Reshaping a helical minibinder against an acyl carrier protein

The starting design was an 85-residue helical minibinder, modelled with its first and third helices resting against an acyl carrier protein from a Comamonadaceae bacterium.

Target sequence: MHKETSPMAAPADPRDFIVQLLKEKGPVPEQNIGALNFLETGLIDSFALIKFIFRIEDAYGIAFSPEEMACREIHTVDGLAQLITTKRSAPAPGEEHTA

Starting binder sequence: SSVLEDVAKILAIFANYLDDESARRGARIAIRILERYGRHVGEEERETLRRLLRRFLEAESEREGRRVVREMERFLEEILRALEQ

The binder's first helix lay across a hydrophobic patch that included the target's Phe47, Ile50, Phe54 and Met69, while its third helix met Phe47, Ile50, Lys51 and Phe54. All structures and changes in binding described here came from computation, with nothing measured. Each variant was built on the best design so far, the baseline, and compared with it. Substitutions are always in the binder, and the residues they touch belong to the target.

The first variant changed isoleucine 13 to phenylalanine, alanine 59 to methionine and glutamate 62 to arginine. Ile13 had packed against Ile50, Ile53 and Met69, Ala59 touched Phe47 and Lys51, and Glu62 grazed Phe47. Predicted binding was about the same, so the baseline stayed. Phe13 reached Ser46 and Leu49, and Arg62 formed a salt bridge with Asp45, but the binder shifted and several neighbors lost Ile50, perhaps cancelling the gains.

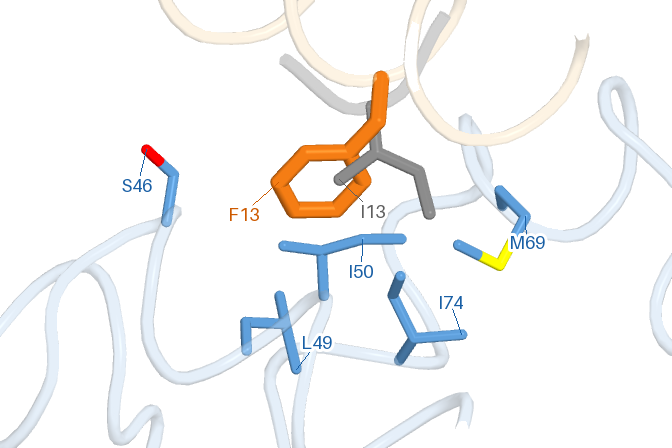
Isoleucine 13 to phenylalanine near the target's Leu49, Ile50 and Met69, with the old side chain gray, the new one orange and target residues blue. In every panel, a dashed line is a polar contact in that particular model; some don't hold up in repeat predictions, and the text doesn't count them.

Next came isoleucine 10 to valine, tyrosine 17 to leucine and phenylalanine 56 to tryptophan. The original residues touched, respectively, Phe54, a stretch including Leu49 and Met69, and Phe47 and Ile50. The combination was computed to be strongly unfavorable. No reliable bound structure emerged, leaving the cause open.

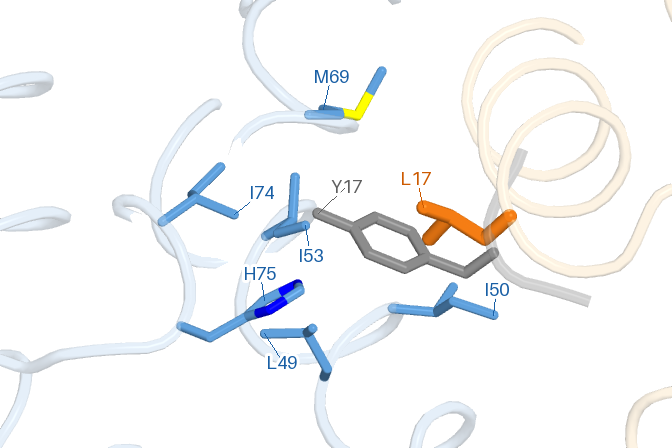
Tyrosine 17 to leucine beside the target's Leu49, Met69 and His75.

Another variant took alanine 12 to valine, phenylalanine 56 to methionine and serine 61 to glycine. Ala12 had no consistent partner, Phe56 lay on Phe47 and Ile50, and Ser61 brushed Phe47. This design was predicted to bind much better and became the baseline. In a shifted pose, Val12 packed against Pro66, Met69 and Ala70, Met56 kept Phe47, and the binder's Lys9 hydrogen-bonded to the backbone of Phe64. Extra hydrophobic burial at position 12 may have helped, though no substitution was tested alone.

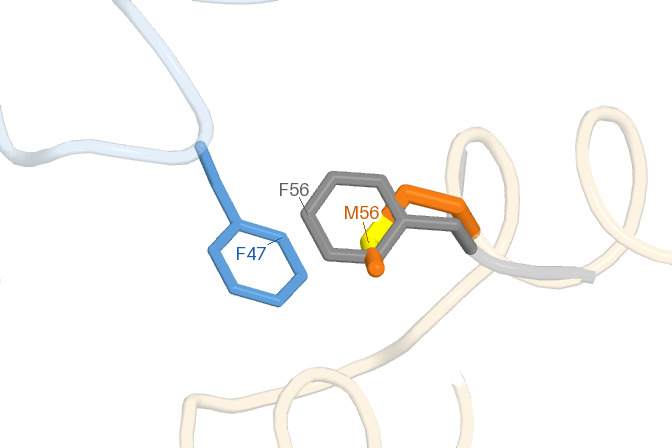
Phenylalanine 56 to methionine next to the target's Phe47.

Alanine 8 to glutamate, valine 12 to phenylalanine and alanine 59 to leucine followed. Ala8 had rested on Pro66, Val12 on Pro66, Met69 and Ala70, and Ala59 on Phe47. The variant came out far behind in the prediction, with no dependable pose. Charge beside the proline or crowding at position 12 could have been responsible.

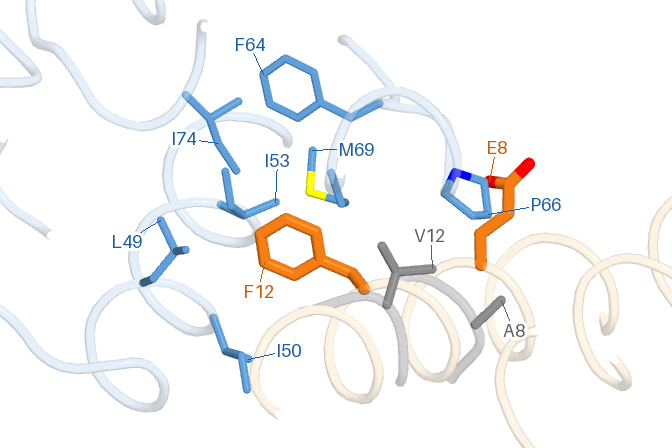
Valine 12 to phenylalanine and alanine 8 to glutamate near the target's Pro66 and Met69.

The next set was aspartate 6 to serine, valine 12 to serine and isoleucine 13 to threonine. Asp6 lay on Phe54 near the similarly charged Glu57, while Val12 and Ile13 shared Met69. These substitutions were predicted to weaken binding greatly. Ser12 made no lasting contact and Thr13 no longer reached Leu49. Small polar side chains probably covered this greasy surface poorly, outweighing any relief of charge repulsion.

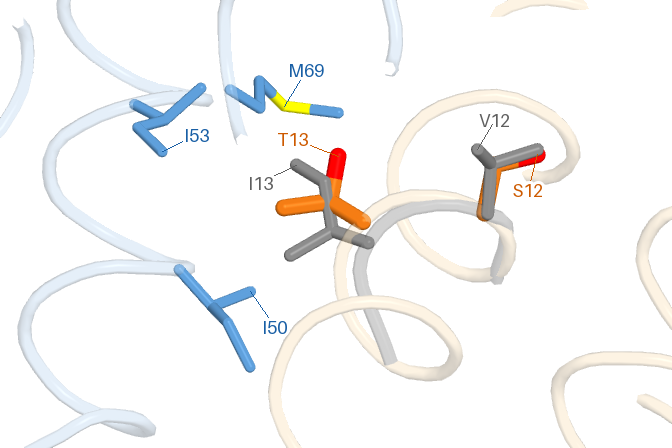
Isoleucine 13 to threonine and valine 12 to serine by the target's Ile50, Ile53 and Met69.

Aspartate 6 to leucine, alanine 8 to aspartate and glutamate 62 to glutamine altered residues touching Phe54, Pro66 and, faintly, Phe47. The result was computed to be highly unfavorable, and the binder's placement became uncertain. An acid at position 8 had again accompanied a loss, hinting that Pro66 suited a nonpolar neighbor.

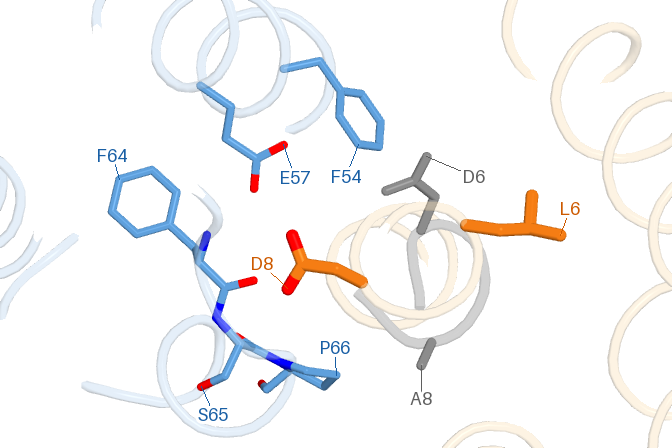
Alanine 8 to aspartate and aspartate 6 to leucine near the target's Phe54, Glu57 and Pro66.

Then came alanine 8 to leucine, tyrosine 17 to histidine and leucine 18 to glutamate. Ala8 touched Pro66, Tyr17 contacted Leu39, Leu49 and Ile74 and hydrogen-bonded to His75, and Leu18 skimmed Ser46. The variant came out ahead in the prediction and was carried forward. Leu8 stayed on Pro66, His17 kept only Leu39, and Glu18 hydrogen-bonded to Ser46. A carboxylate pairs well with a serine hydroxyl, and leucine offers the proline more nonpolar surface, so either may have contributed.

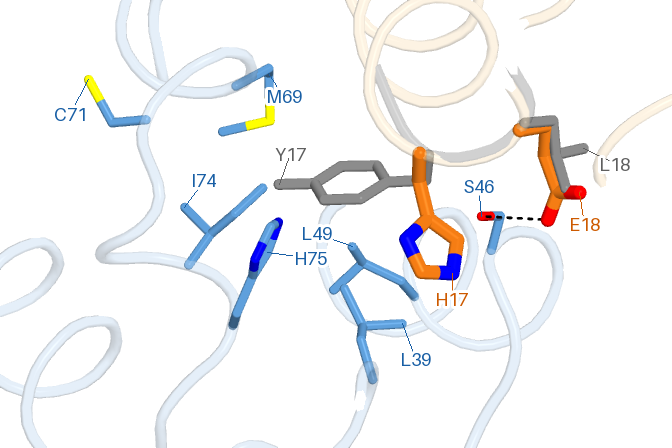
Tyrosine 17 to histidine and leucine 18 to glutamate beside the target's Leu39, Ser46 and His75.

Lysine 9 to glutamine was combined with isoleucine 13 to valine and glutamate 18 to arginine. Lys9 had a salt bridge to Glu57 and a hydrogen bond to the Phe64 backbone, Ile13 lay on Ile50 and Met69, and Glu18 bonded to Ser46. This design was predicted to bind far worse, and no trustworthy complex resulted. Neutral glutamine cannot form a salt bridge, which was one plausible cost.

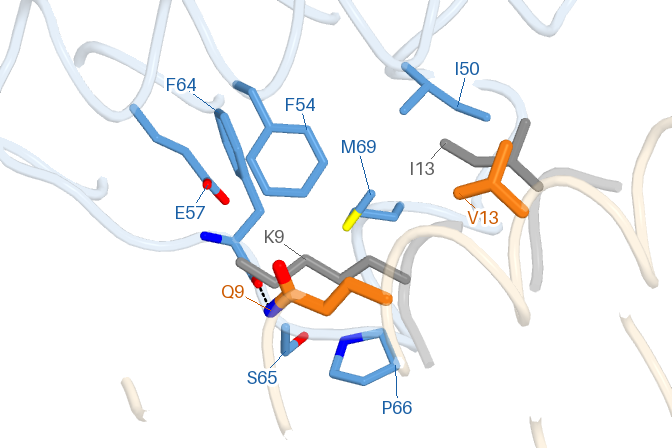
Lysine 9 to glutamine and isoleucine 13 to valine near the target's Ile50, Glu57 and Phe64.

The following variant changed aspartate 6 to glutamate, valine 12 to methionine and glutamate 62 to valine, where the old residues had met Phe54, Met69 and Ala70, and Phe47, respectively. It was computed to be very unfavorable. Met12 touched Pro66 in place of valine's partners, Val62 hardly reached Phe47, and Glu6 remained near Glu57. The longer methionine may have fitted valine's niche poorly.

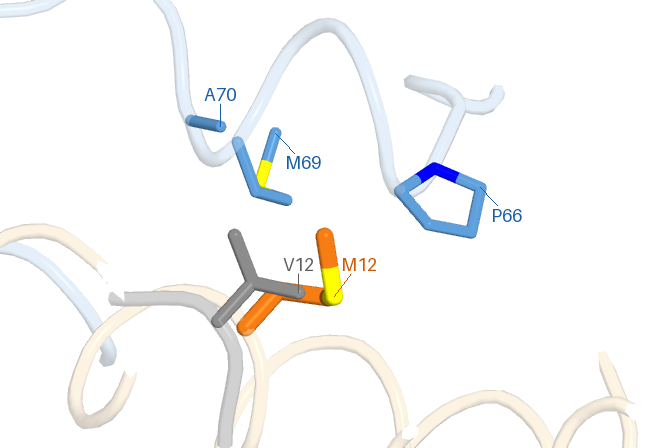
Valine 12 to methionine by the target's Pro66, Met69 and Ala70.

Serine 1 to leucine, leucine 8 to tyrosine and isoleucine 10 to asparagine came next. Ser1 had no regular partner, Leu8 covered Pro66, and Ile10 packed against Ile50 and Phe54. In the prediction the variant fell far behind, without a well-defined pose. Placing a polar amide against hydrophobic side chains was a likely penalty.

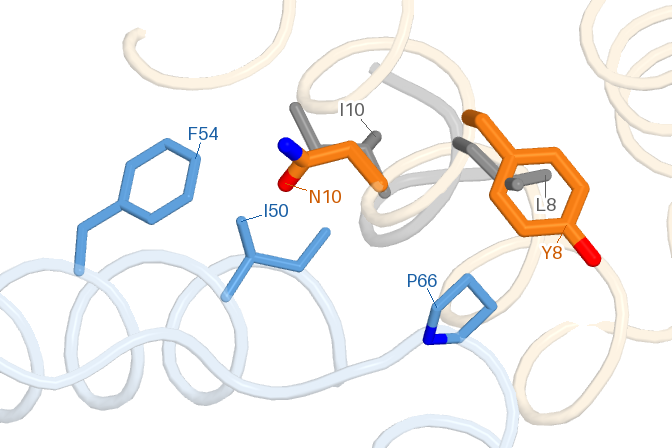
Isoleucine 10 to asparagine and leucine 8 to tyrosine near the target's Ile50, Phe54 and Pro66.

Lysine 9 to glutamine was then paired with isoleucine 13 to leucine, altering the link to Glu57 and Phe64 and the packing on Ile50 and Met69. The pair was predicted to weaken binding sharply, and the model could not place the binder reliably. Since leucine preserves size and hydrophobicity, suspicion fell on the lost lysine, though a change of shape at position 13 could also have mattered.

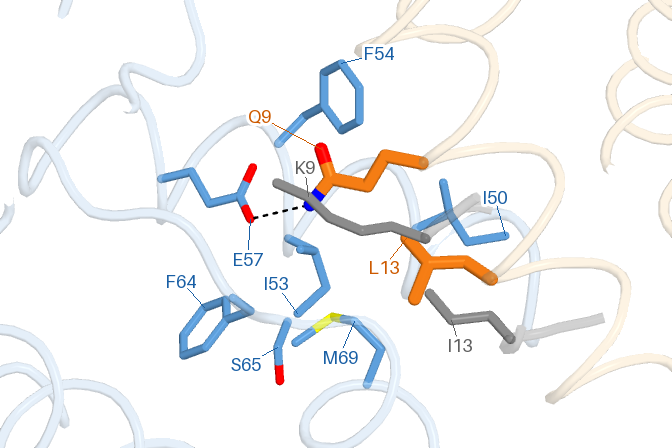
Lysine 9 to glutamine and isoleucine 13 to leucine beside the target's Ile50, Glu57 and Met69.

Methionine 56 to alanine, alanine 59 to glutamine and glutamate 62 to phenylalanine were tried together. Met56 and Glu62 had touched Phe47, and the Ala59 backbone bonded to Lys51. The outcome was computed to be strongly unfavorable, with no convincing pose. Alanine at position 56 may have left Phe47 too exposed.

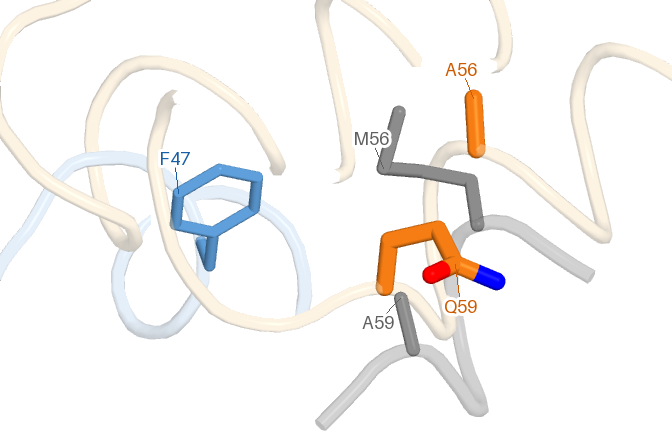
Alanine 59 to glutamine and methionine 56 to alanine near the target's Phe47.

Histidine 17 to alanine and leucine 53 to lysine replaced residues resting on Leu39 and Phe54. The pair was predicted to strengthen binding, and this became the baseline. Ala17 touched Ser46, Lys53 stayed against Phe54, and the binder's Ile13 regained the target's Ile53. The smaller alanine may have let the helix settle, while lysine's hydrocarbon stem could still cover an aromatic ring.

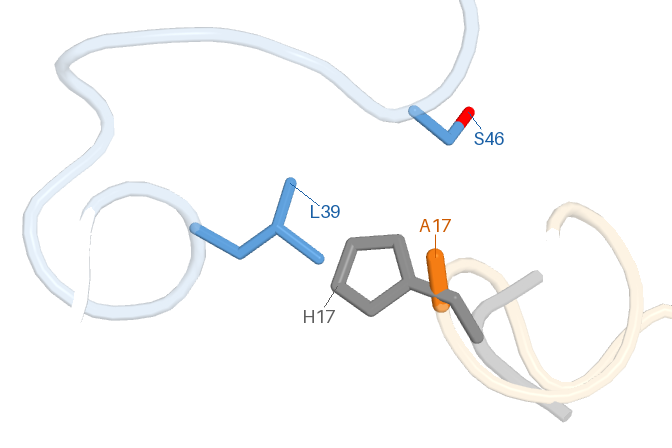
Histidine 17 to alanine beside the target's Leu39 and Ser46.

Glutamate 5 to aspartate accompanied isoleucine 13 to tryptophan. Glu5 had grazed Pro66, while Ile13 sat among Leu49, Ile50, Ile53 and Met69. The variant was predicted to bind much worse. Asp5 lost contact, and Trp13 reached widely, to Leu39, Ile74, His75 and the Ser46 backbone. However, the binder's Ile10 lost Ile50 and its Val12 lost Met69 and Ala70, suggesting that the large ring gained contacts at its neighbors' expense.

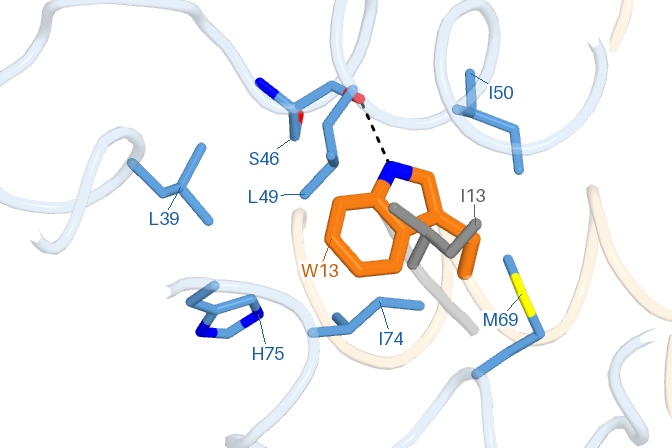
Isoleucine 13 to tryptophan among the target's Ser46, Leu49, Ile50 and Met69.

Another variant made valine 12 to isoleucine, lysine 53 to arginine and leucine 57 to glutamate. Val12 had touched Met69 and Ala70, Lys53 touched Phe54, and Leu57 touched Lys51 and Phe54. It came out far behind in the prediction. The pose moved, and none of the new residues held a contact. Putting an acid where leucine had covered Phe54 may have unseated the binder.

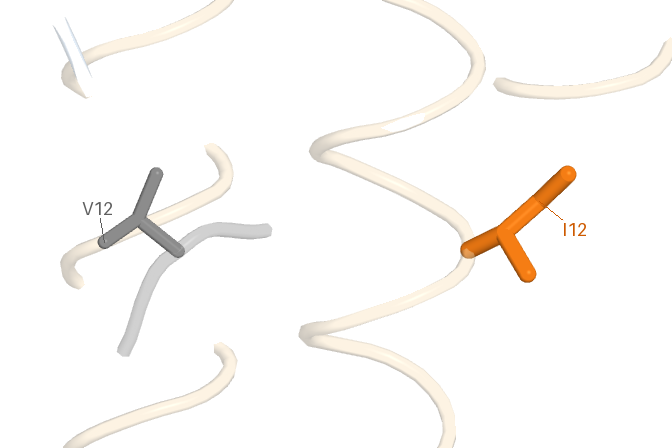
Valine 12 to isoleucine, with no target residue near enough to be drawn.

Aspartate 6 to glutamate, phenylalanine 14 to serine and leucine 57 to isoleucine changed residues lying on Phe54, on Phe47, and on Lys51 and Phe54, respectively. The set was computed to be roughly neutral and was not kept. Glu6 and Ser14 made only glancing contacts, while Ile57 retained Phe54. The ring at position 14 apparently contributed little.

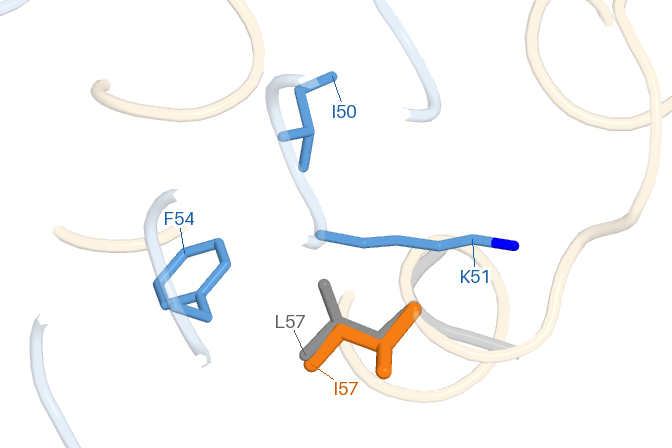
Leucine 57 to isoleucine by the target's Ile50, Lys51 and Phe54.

Aspartate 6 to methionine, lysine 9 to asparagine and glutamate 62 to valine followed. Asp6 had touched Phe54, Lys9 bonded to Glu57 and Phe64, and Glu62 lay on Phe47. They were predicted to weaken binding severely, leaving no credible pose. Short, neutral asparagine probably could not replace lysine's reach or charge.

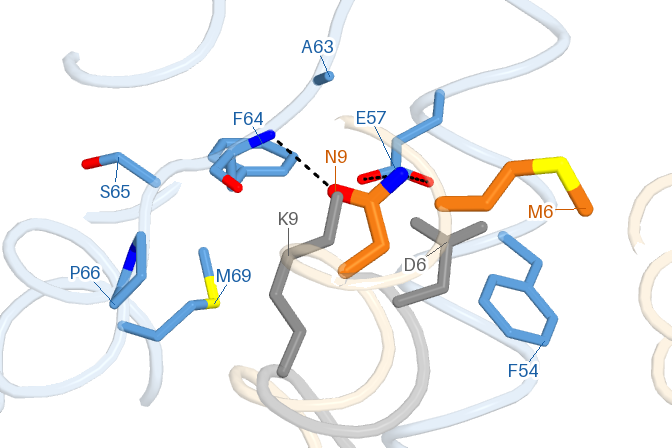
Lysine 9 to asparagine and aspartate 6 to methionine near the target's Phe54, Glu57 and Phe64.

Leucine 8 to lysine, lysine 9 to proline and valine 12 to tyrosine altered the face that covered Pro66, Met69 and Ala70 and bonded to Glu57. This variant was predicted to bind far worse, and its position was unresolved. Proline removes the charge and tends to break helices, and tyrosine may have been too bulky.

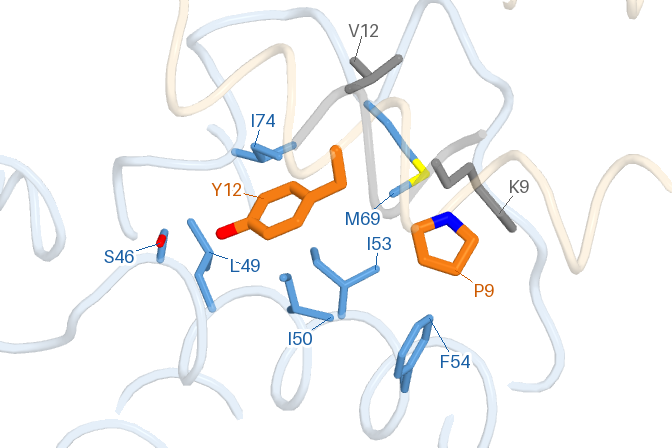
Valine 12 to tyrosine and lysine 9 to proline near the target's Ile50, Phe54 and Met69.

Phenylalanine 14 to leucine, alanine 17 to valine and glutamate 62 to glutamine replaced residues touching Phe47, Ser46 and Phe47, respectively. The variant came out about level in the prediction, so the baseline stood. Leu14 added Ile50, Val17 added Leu39 and Gln62 kept Phe47, but the binder's Ile13 lost Leu49 and Ile53, which may have balanced the gains.

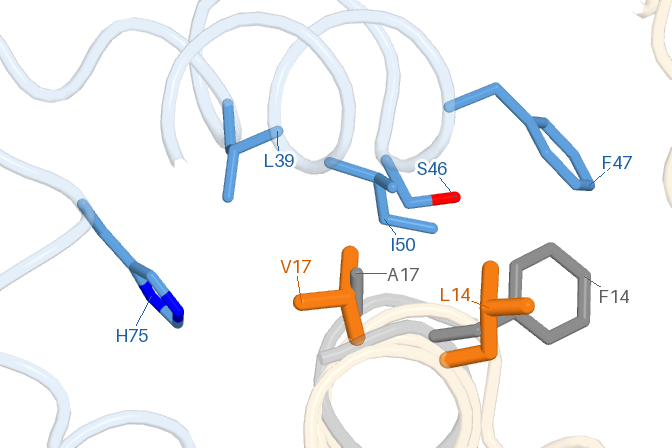
Phenylalanine 14 to leucine and alanine 17 to valine beside the target's Leu39, Ser46, Phe47 and Ile50.

The best design overall was therefore the baseline carrying Leu8, Val12, Ala17, Glu18, Lys53, Met56 and Gly61. It was predicted to bind far better than the start, with a confidently modelled interface.

Final binder sequence: SSVLEDVLKILVIFANAEDDESARRGARIAIRILERYGRHVGEEERETLRRLKRRMLEAEGEREGRRVVREMERFLEEILRALEQ

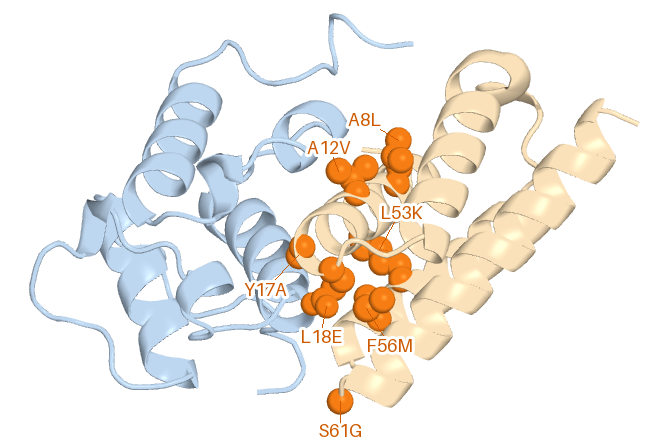
The final complex, with the target pale blue, the binder pale orange and side chains that differ from the start shown as orange spheres.

The predictions favored a first helix with moderately sized hydrophobic side chains: leucine at binder position 8 on the target's Pro66, isoleucine at 10 on Ile50 and Phe54, valine at 12 on Met69 and Ala70, and isoleucine at 13 among Leu49, Ile50, Ile53 and Met69. They also favored lysine at 9, bonded to Glu57 and the Phe64 backbone, with a small residue at 17 and glutamate at 18 beside Ser46. On the third helix, methionine at 56 covered Phe47 and Ile50, while lysine at 53 and leucine or isoleucine at 57 covered Phe54. Binder position 14 appeared tolerant.

Because substitutions came in groups, these preferences remain inferences. The predictions argued against replacing the binder's Lys9 or Val12, putting charge at position 8, placing small polar residues at 10 or 13, and using tryptophan at 13, where a wider spread of contacts came with worse predicted binding.